Student: The most distinctive residue at this site is a cysteine, in one of the loops that rubredoxins use to hold iron. Our target is a bacterial rubredoxin, and the binder is an antibody Fv.

Target: MAHPEEMYRCQTVNCGYVYDPDRGDRKGKIPKGTAFEDLPDDWKCPICGASKKAFRPLAGPGSVG

Starting design: VH: EVKLQESGPGLVAPSQSLSITCTVSGFSLTSHFVNWVRQPPGKGLEWLGMISTIGYTHYNSALKSRLSISKDNSKSQVFLKMNSLQTDDTARYYCARSEGIYLGGYIEYWGQGTSVTVSS VL: DIELTQSPASLAVSLGQRATISCRASKSLLYHDYNLLFWYQQKPGQPPKLLIYLASNRASGVPDRFWGSGSGTDFTLNIHPVEEEDAATYYCQHNDEDTLTFGAGTKLEIK

The predicted pose of the binder on its target:
């Protein structure tokens, strides 16, 4: 698992998906080690389909707490 | 009160398509995922797929080529379509709301299901 | 593609005794410190009812004689003491991000 500052949770109501750079997103063809900030602009939450704008980090500035 | 109710054709001939409507009340389709699950008589549960709050779909990989899930948020309806039915598609078909939002959640609210028989 | 193997397929237990139902996964169900494993009860003629979420948490209204345990690949549902109303089929279920998988079920009979 990556550090919480590097992990991002989908804020779409009742989704809860967590992007973890150490796991990437295999179905979205995102290799392990890809920082959230480096995800393509058209990348979507693999669970609910929301855009990157719906995500907040687990810790640090802009986190959901 | 959360309710889900399935309505389907009952009897379908082989090779035809199945269409089932799930009508929900007590919650918004924009706030919860809805799943489809079927159960052949005397057998276990088989998850078919789900539709997200914003309309994204996921399907059981073994059935994906035959399944389509859609919804109409304003009518509070979710639709299941399955093509090329055979007799082993005979089952009770349920729609169900997911709870516990992490990774699509778990299913806490179920409809009563609708029986579908595939027979000539 | 995760497989869930339930055992036994059926069991008969006397009133007041313990029933133990096993669910084994083909790979670890641990995700971000949560075991993504769920248990359902289904009585004849009824839809399934959630009993246990995240391996060990009882759903609302479920008596404390039901409890789940296990982690990783091996999980159990325990019922003690068994009561007449517990005759049902029990299913485990896993949520693998974008898909759900059910075990084949375990039928509990009261002898």
């Amino acid at each position: 698992m990556a550090h919480p500052e590097e992990m991002y949770r989908c804020q779409t109501v009742n989704c809860g998906y967590v992007y973890d750079p150490d796991r990437g997103d295999r179905k979205g063809k995102i290799p392990k080690g890809t920082a959230f900030e480096d995800l393509p602009d058209d990348w979507k939450c693999p669970i609910c389909g929301a855009s990157k704008k719906a995500f907040r980090p687990l810790a640090g500035p802009g986190s959901v707490g | 009160e959360v309710k889900l109710q399935e309505s389907g054709p009952g009897l379908v001939a082989p090779s035809q398509s199945l269409s089932i409507t799930c009508t929900v009340s007590g919650f918004s389709l924009t706030s919860h995922f809805v799943n489809w699950v079927r159960q052949p008589p005397g057998k276990g549960l088989e998850w078919l797929g789900m539709i997200s709050t914003i309309g994204y779909t996921h399907y059981n990989s073994a059935l994906k080529s035959r399944l389509s899930i859609s919804k109409d948020n304003s009518k509070s309806q979710v639709f299941l379509k399955m093509n090329s039915l055979q007799t082993d598609d005979t089952a009770r078909y349920y729609c169900a709301r997911s709870e516990g939002i992490y990774l699509g959640g778990y299913i806490e609210y179920w409809g009563q299901g609708t029986s579908v028989t595939v027979s000539s | 593609d995760i497989e869930l193997t339930q055992s036994p397929a059926s069991l008969a237990v006397s009133l007041g005794q313990r029933a133990t139902i096993s669910c084994r996964a083909s790979k670890s169900l641990l995700y971000h410190d949560y075991n993504l494993l769920f248990w359902y009860q289904q009585k004849p003629g009824q839809p399934p009812k959630l009993l246990i979420y995240l391996a060990s948490n009882r759903a609302s209204g479920v008596p404390d004689r039901f409890w789940g345990s296990g982690s990783g690949t091996d999980f159990t549902l325990n019922i003690h003491p068994v009561e007449e109303e517990d005759a049902a089929t029990y299913y485990c279920q896993h949520n693998d991000e974008d898909t759900l998988t059910f075990g084949a079920g375990t039928k509990l009979e009261i002898k």

How do they meet?

Tutor: Every structure and binding effect here comes from computation, not measurement. Numbering is sequential along each chain. Binder residues are labelled heavy-chain or light-chain, and the rest are the target's.

That cysteine, C48, lies against heavy-chain F33, S52, I54 and Y56. Heavy-chain H58 hydrogen-bonds to the backbone of P46 and I47, and heavy-chain S31 and H32 hydrogen-bond to N14. The light chain reaches M1, R23 and K27.

Student: The first trial is light-chain H32->R, where histidine rests against M1. How would that change engagement with the target?

Tutor: Predicted engagement is about the same, so the starting design stays. Arginine touches M7 instead, and trading one methionine contact for another seems to gain little.

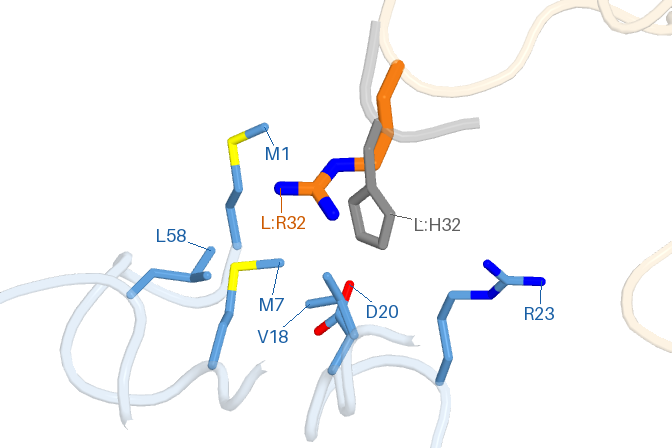
Light-chain H32->R near target M1 and M7, with the old side chain gray, the new one orange and target residues blue. Only one of the repeated predictions is pictured each time, with dashes for its possible hydrogen bonds; the text goes by what most predictions agree on, which may be fewer bonds.

Student: Heavy-chain I101, in CDR-H3, only grazes N14 and C15. Briefly, what does I101->L do to binding?

Tutor: It impairs predicted binding. Leucine settles against I47, and heavy-chain E99 gains contact with N14. Moving the side chain's branch point may favor a less suitable fit for the loop.

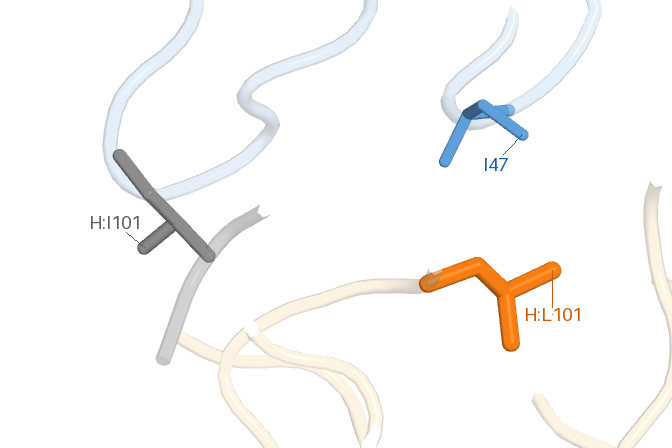
Heavy-chain I101->L beside target I47, with the old binder laid onto the new pose.

Student: Heavy-chain I54, in CDR-H2, covers C48, G49 and A50. Is I54->L beneficial, detrimental or neutral?

Tutor: Beneficial in the prediction, and it is carried forward. Leucine keeps C48 and A50 but lets go of G49. Its shape probably suits this turn of small residues better.

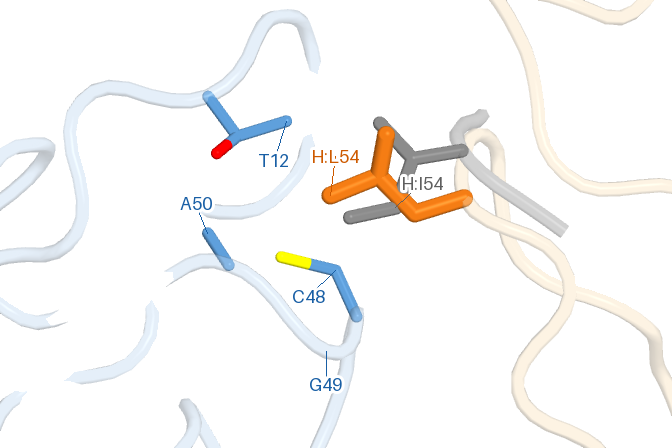
Heavy-chain I54->L with target T12, C48, G49 and A50.

Student: Heavy-chain F33, in CDR-H1, lies against I47 and C48. If F33->Q were built, would it beat the best design so far?

Tutor: Probably not; it is predicted to fall far short. Glutamine hydrogen-bonds to the N14 backbone and leaves I47 and C48. That polar bond apparently cannot replace a ring covering a hydrophobic patch.

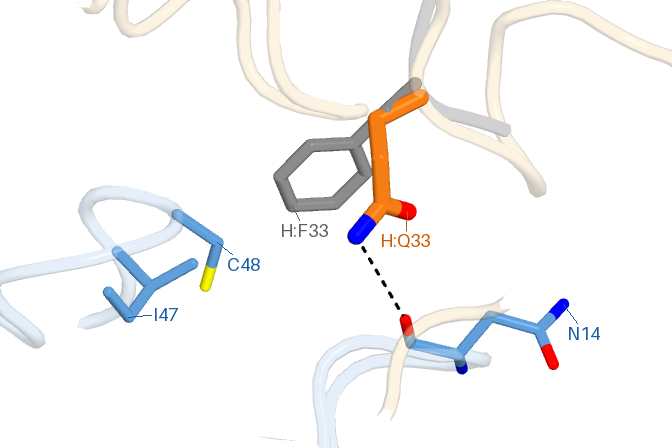
Heavy-chain F33->Q with target N14, I47 and C48.

Student: Light-chain D98, in CDR-L3, touches K27 and forms a salt bridge with it. How would D98->E affect engagement?

Tutor: It greatly weakens predicted engagement. No reliable pose emerges, so there are no new contacts to interpret. Glutamate keeps the charge, which suggests that aspartate's shorter reach matters.

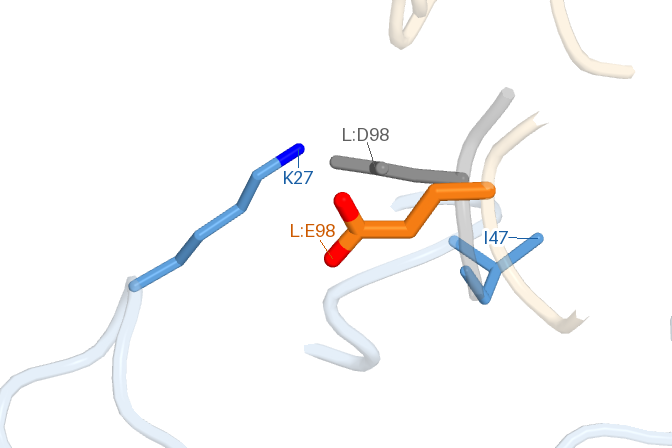
Light-chain D98->E with target K27 and I47.

Student: And light-chain D98->P, replacing that same partner of K27: what happens to binding?

Tutor: Modelled binding is impaired. Proline contacts I47, the salt bridge is gone, and heavy-chain H58 stops packing against I47. Losing the charge probably hurts, though glutamate fares worse still, so charge alone cannot explain this position.

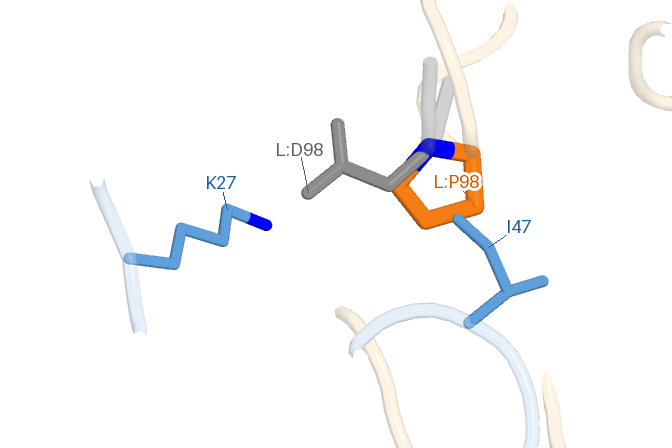
Light-chain D98->P with target K27 and I47.

Student: With heavy-chain L54 in place, heavy-chain I101 brushes N14, C15 and G16. Which label fits I101->L now: beneficial, detrimental or neutral?

Tutor: Detrimental, by prediction. Leucine again finds I47, while heavy-chain L54 reaches T12 and heavy-chain Y102 reaches Y17 and I47. These added contacts don't explain the decline.

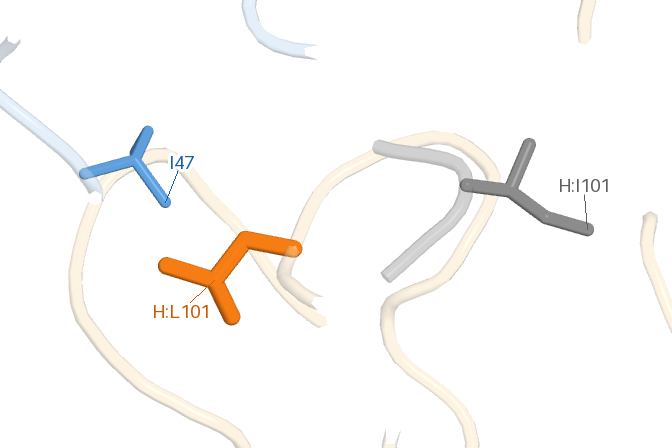
Heavy-chain I101->L near target I47, with the old binder superimposed on the new pose.

Student: Heavy-chain G104, in CDR-H3, has no lasting contact with the target. Would a G104->E variant bind better than the best design so far?

Tutor: Most likely, yes, according to the prediction, and it is carried forward alongside heavy-chain L54. Glutamate makes no lasting contact either. However, heavy-chain I101 and Y102 now lie against Y17, and the latter hydrogen-bonds to the V18 backbone. Replacing a flexible glycine may steady the loop in a shape that presents those neighbours well.

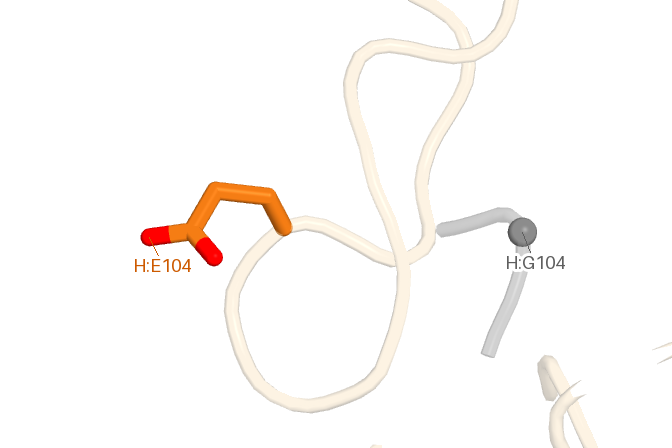
Heavy-chain G104->E, with the old binder laid onto the new pose and no target residue close enough to draw.

Student: Heavy-chain L54 touches C48 and A50. How would L54->F alter engagement?

Tutor: It weakens computed engagement. Phenylalanine keeps those contacts, adds T12 and G49, and makes a backbone-to-backbone hydrogen bond with C48. Heavy-chain S52 gains a bond to the I47 backbone, and heavy-chain T53 meets T12. The contacts show no obvious penalty, but accommodating the ring may shift CDR-H2 unfavorably.

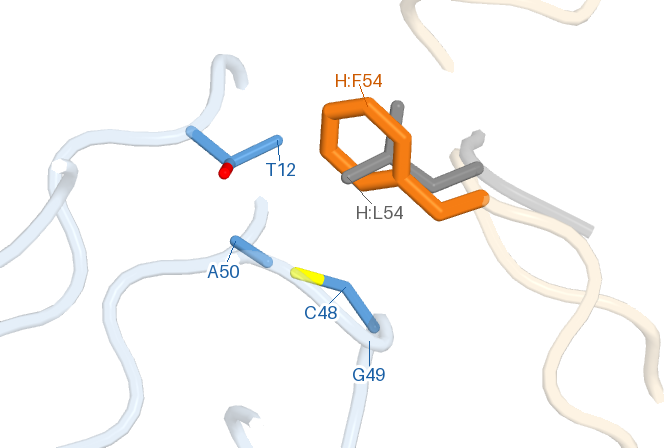
Heavy-chain L54->F with target T12, C48, G49 and A50.

Student: Briefly, what about heavy-chain L54->Y, at the same spot over C48 and A50?

Tutor: It impairs predicted binding too. Tyrosine touches C48, G49 and A50, with the same backbone bond to C48. Heavy-chain S52 switches its hydrogen bond from the C48 backbone to that of I47, heavy-chain T53 meets T12, and heavy-chain H58 bonds to K27. Again, a ring seems to displace its neighbours.

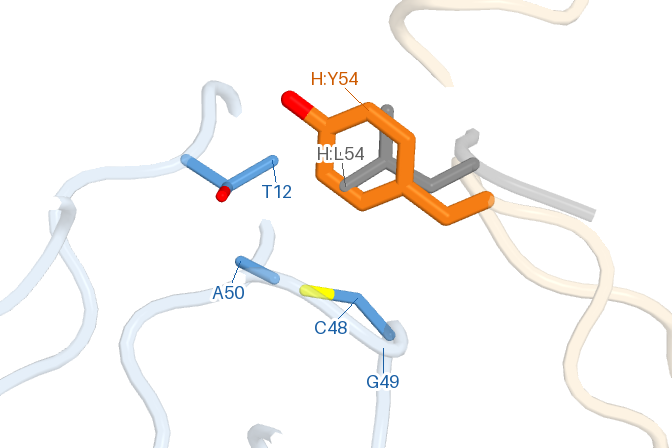
Heavy-chain L54->Y with target T12, C48, G49 and A50.

Student: Nearby, heavy-chain Y56 lies across K44, C48 and G49. Choose a label for Y56->R: beneficial, detrimental or neutral.

Tutor: Strongly detrimental in the prediction, with no dependable pose. Plausibly, the change removes a flat surface that suits the turn and puts a positive charge near that of K44.

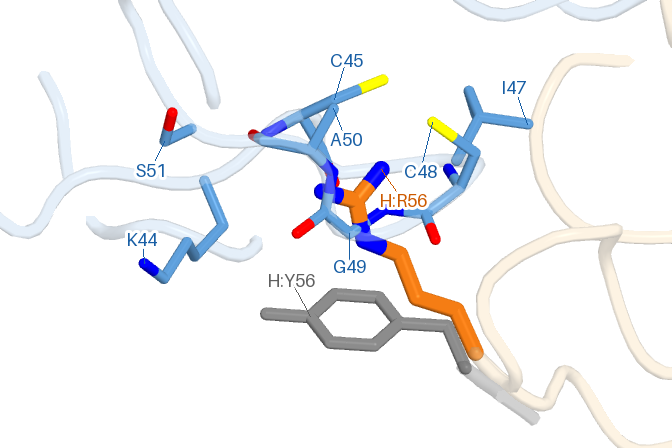
Heavy-chain Y56->R near target K44, C48 and G49, with the variant laid onto the earlier design's pose.

Student: Heavy-chain I101 now nestles against C15 and Y17. If I101->S were built, would it outdo the best design so far?

Tutor: Probably not; its expected binding is far poorer. Serine hydrogen-bonds to the C15 backbone, but the hydrophobic packing disappears. Heavy-chain Y102 gains I47 while losing its bond to V18, heavy-chain Y56 leaves K44, and light-chain E97 leaves Y17. Isoleucine's bulk may support much of the surrounding interface.

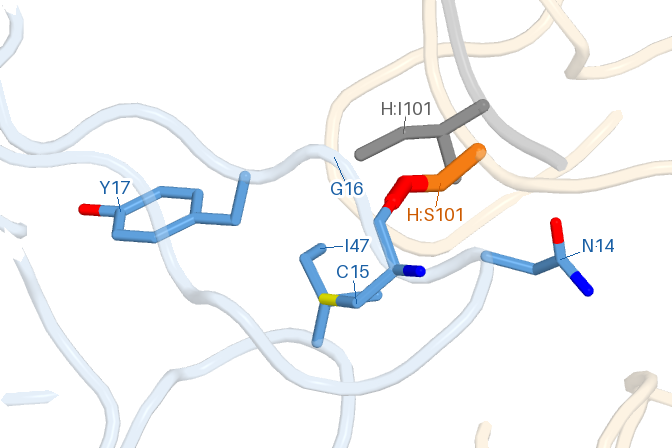
Heavy-chain I101->S with target N14, C15, G16, Y17 and I47.

Student: Light-chain E97, in CDR-L3, touches Y17 and forms a salt bridge with R23. How would E97->K change engagement?

Tutor: It sharply weakens modelled engagement, and the binder cannot be placed with confidence. Reversing the charge likely turns attraction to R23 into repulsion.

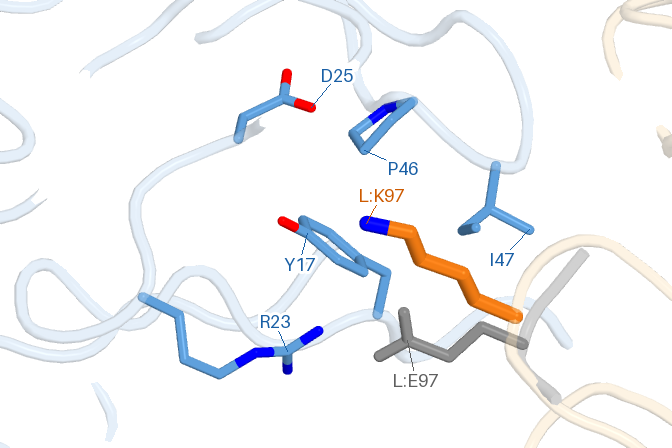
Light-chain E97->K near target Y17 and R23, with the variant laid onto the earlier design's pose.

Student: Heavy-chain I101->L comes up with heavy-chain E104 present and the isoleucine against C15 and Y17. Its effect on binding?

Tutor: It severely impairs predicted binding, leaving no trustworthy pose. Leucine matches isoleucine in size and greasiness yet falls short in every background tried, so branching close to the backbone seems to matter here.

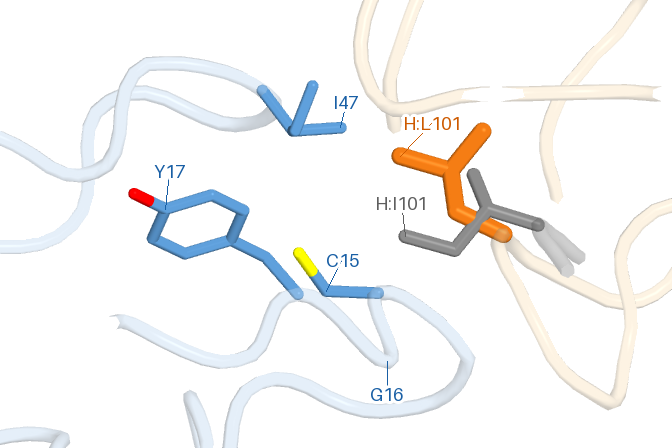
Heavy-chain I101->L with target C15, G16, Y17 and I47.

Student: Next door, heavy-chain G100 just skims N14. Is G100->A beneficial, detrimental or neutral?

Tutor: Detrimental, as computed. Alanine also only skims N14, and heavy-chain Y102 gains a backbone-to-backbone bond with C15. But heavy-chain I101 loses C15 and Y17, and heavy-chain Y56 loses K44. The loop may need a bend that glycine allows more easily.

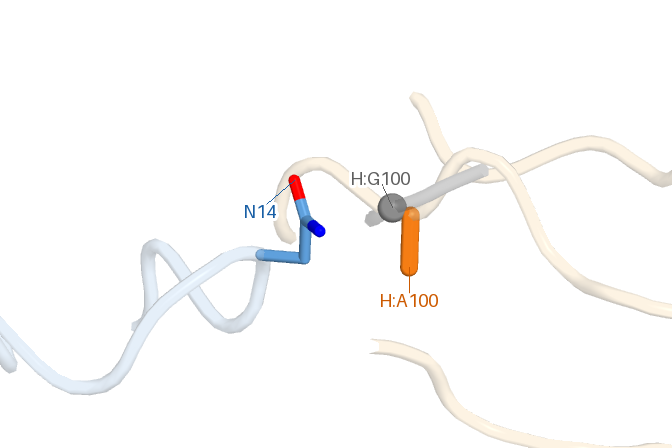
Heavy-chain G100->A beside target N14.

Student: Heavy-chain Y102 leans on Y17 and hydrogen-bonds to the V18 backbone. Would a Y102->F variant beat the best design so far?

Tutor: Probably not; it is predicted to trail by a wide margin. Phenylalanine only brushes G16, Y17 and V18. Heavy-chain I101 picks up I47, and heavy-chain Y56 loses K44. Since only the hydroxyl is removed, its hydrogen bond probably anchors the ring against this strand.

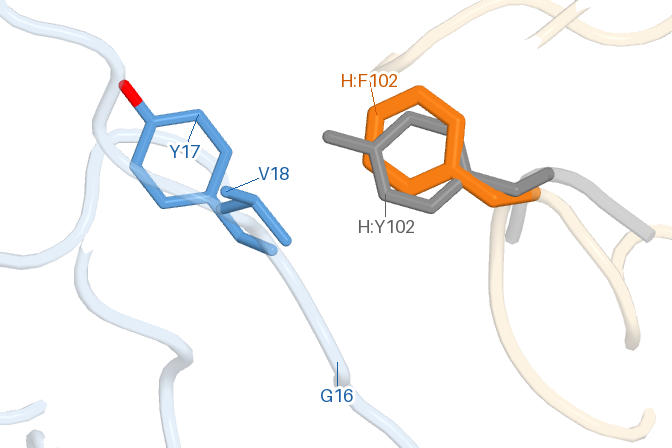
Heavy-chain Y102->F with target G16, Y17 and V18.

Student: Back at heavy-chain L54, over C48 and A50, how would L54->R affect engagement?

Tutor: It greatly weakens predicted engagement. Arginine hydrogen-bonds to T12 and touches C48, G49 and A50. A long, charged side chain probably pays more to sit on this largely nonpolar turn than the new bond returns.

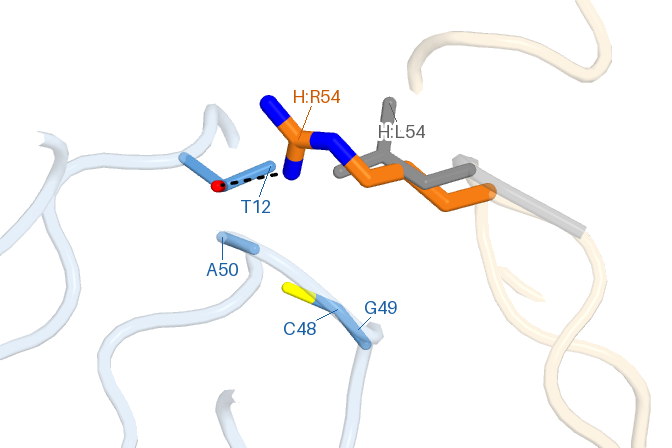
Heavy-chain L54->R with target T12, C48, G49 and A50.

Student: Which design is best overall?

Tutor: The one carrying heavy-chain I54->L and G104->E. Its predicted binding is far better than the starting design's, and its modelled interface is moderately confident.

Final design: VH: EVKLQESGPGLVAPSQSLSITCTVSGFSLTSHFVNWVRQPPGKGLEWLGMISTLGYTHYNSALKSRLSISKDNSKSQVFLKMNSLQTDDTARYYCARSEGIYLEGYIEYWGQGTSVTVSS VL: DIELTQSPASLAVSLGQRATISCRASKSLLYHDYNLLFWYQQKPGQPPKLLIYLASNRASGVPDRFWGSGSGTDFTLNIHPVEEEDAATYYCQHNDEDTLTFGAGTKLEIK

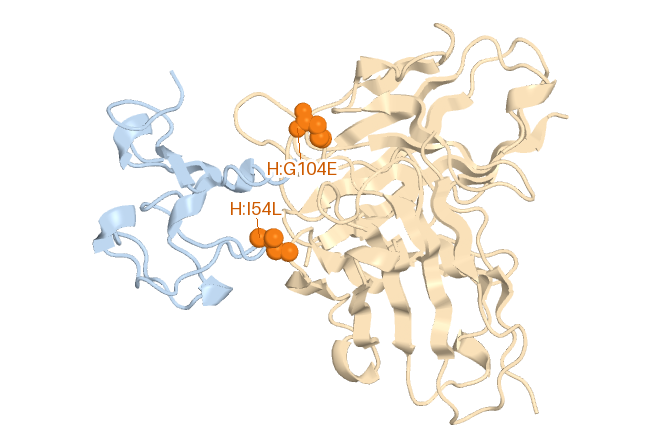
The whole final complex, with the target pale blue, the binder pale orange and side chains that differ from the start as orange spheres.

Student: So what does this target want from a binder?

Tutor: The predictions favor close hydrophobic cover around I47 and C48, with aromatic rings at heavy-chain 33 and 56 and leucine at heavy-chain 54. Along C15 to V18, they favor isoleucine at heavy-chain 101 and a hydrogen-bonding tyrosine at heavy-chain 102, apparently positioned by glycine at heavy-chain 100 and glutamate at heavy-chain 104. Opposite R23 and K27, they favor the acids light-chain E97 and D98.

They argue against rings or arginine at heavy-chain 54, positive charges at heavy-chain 56 or light-chain 97, and trading hydrophobic packing for polar bonds. Even conservative changes need care: the favored binder keeps the branching of heavy-chain I101, the hydroxyl of heavy-chain Y102 and the short reach of light-chain D98.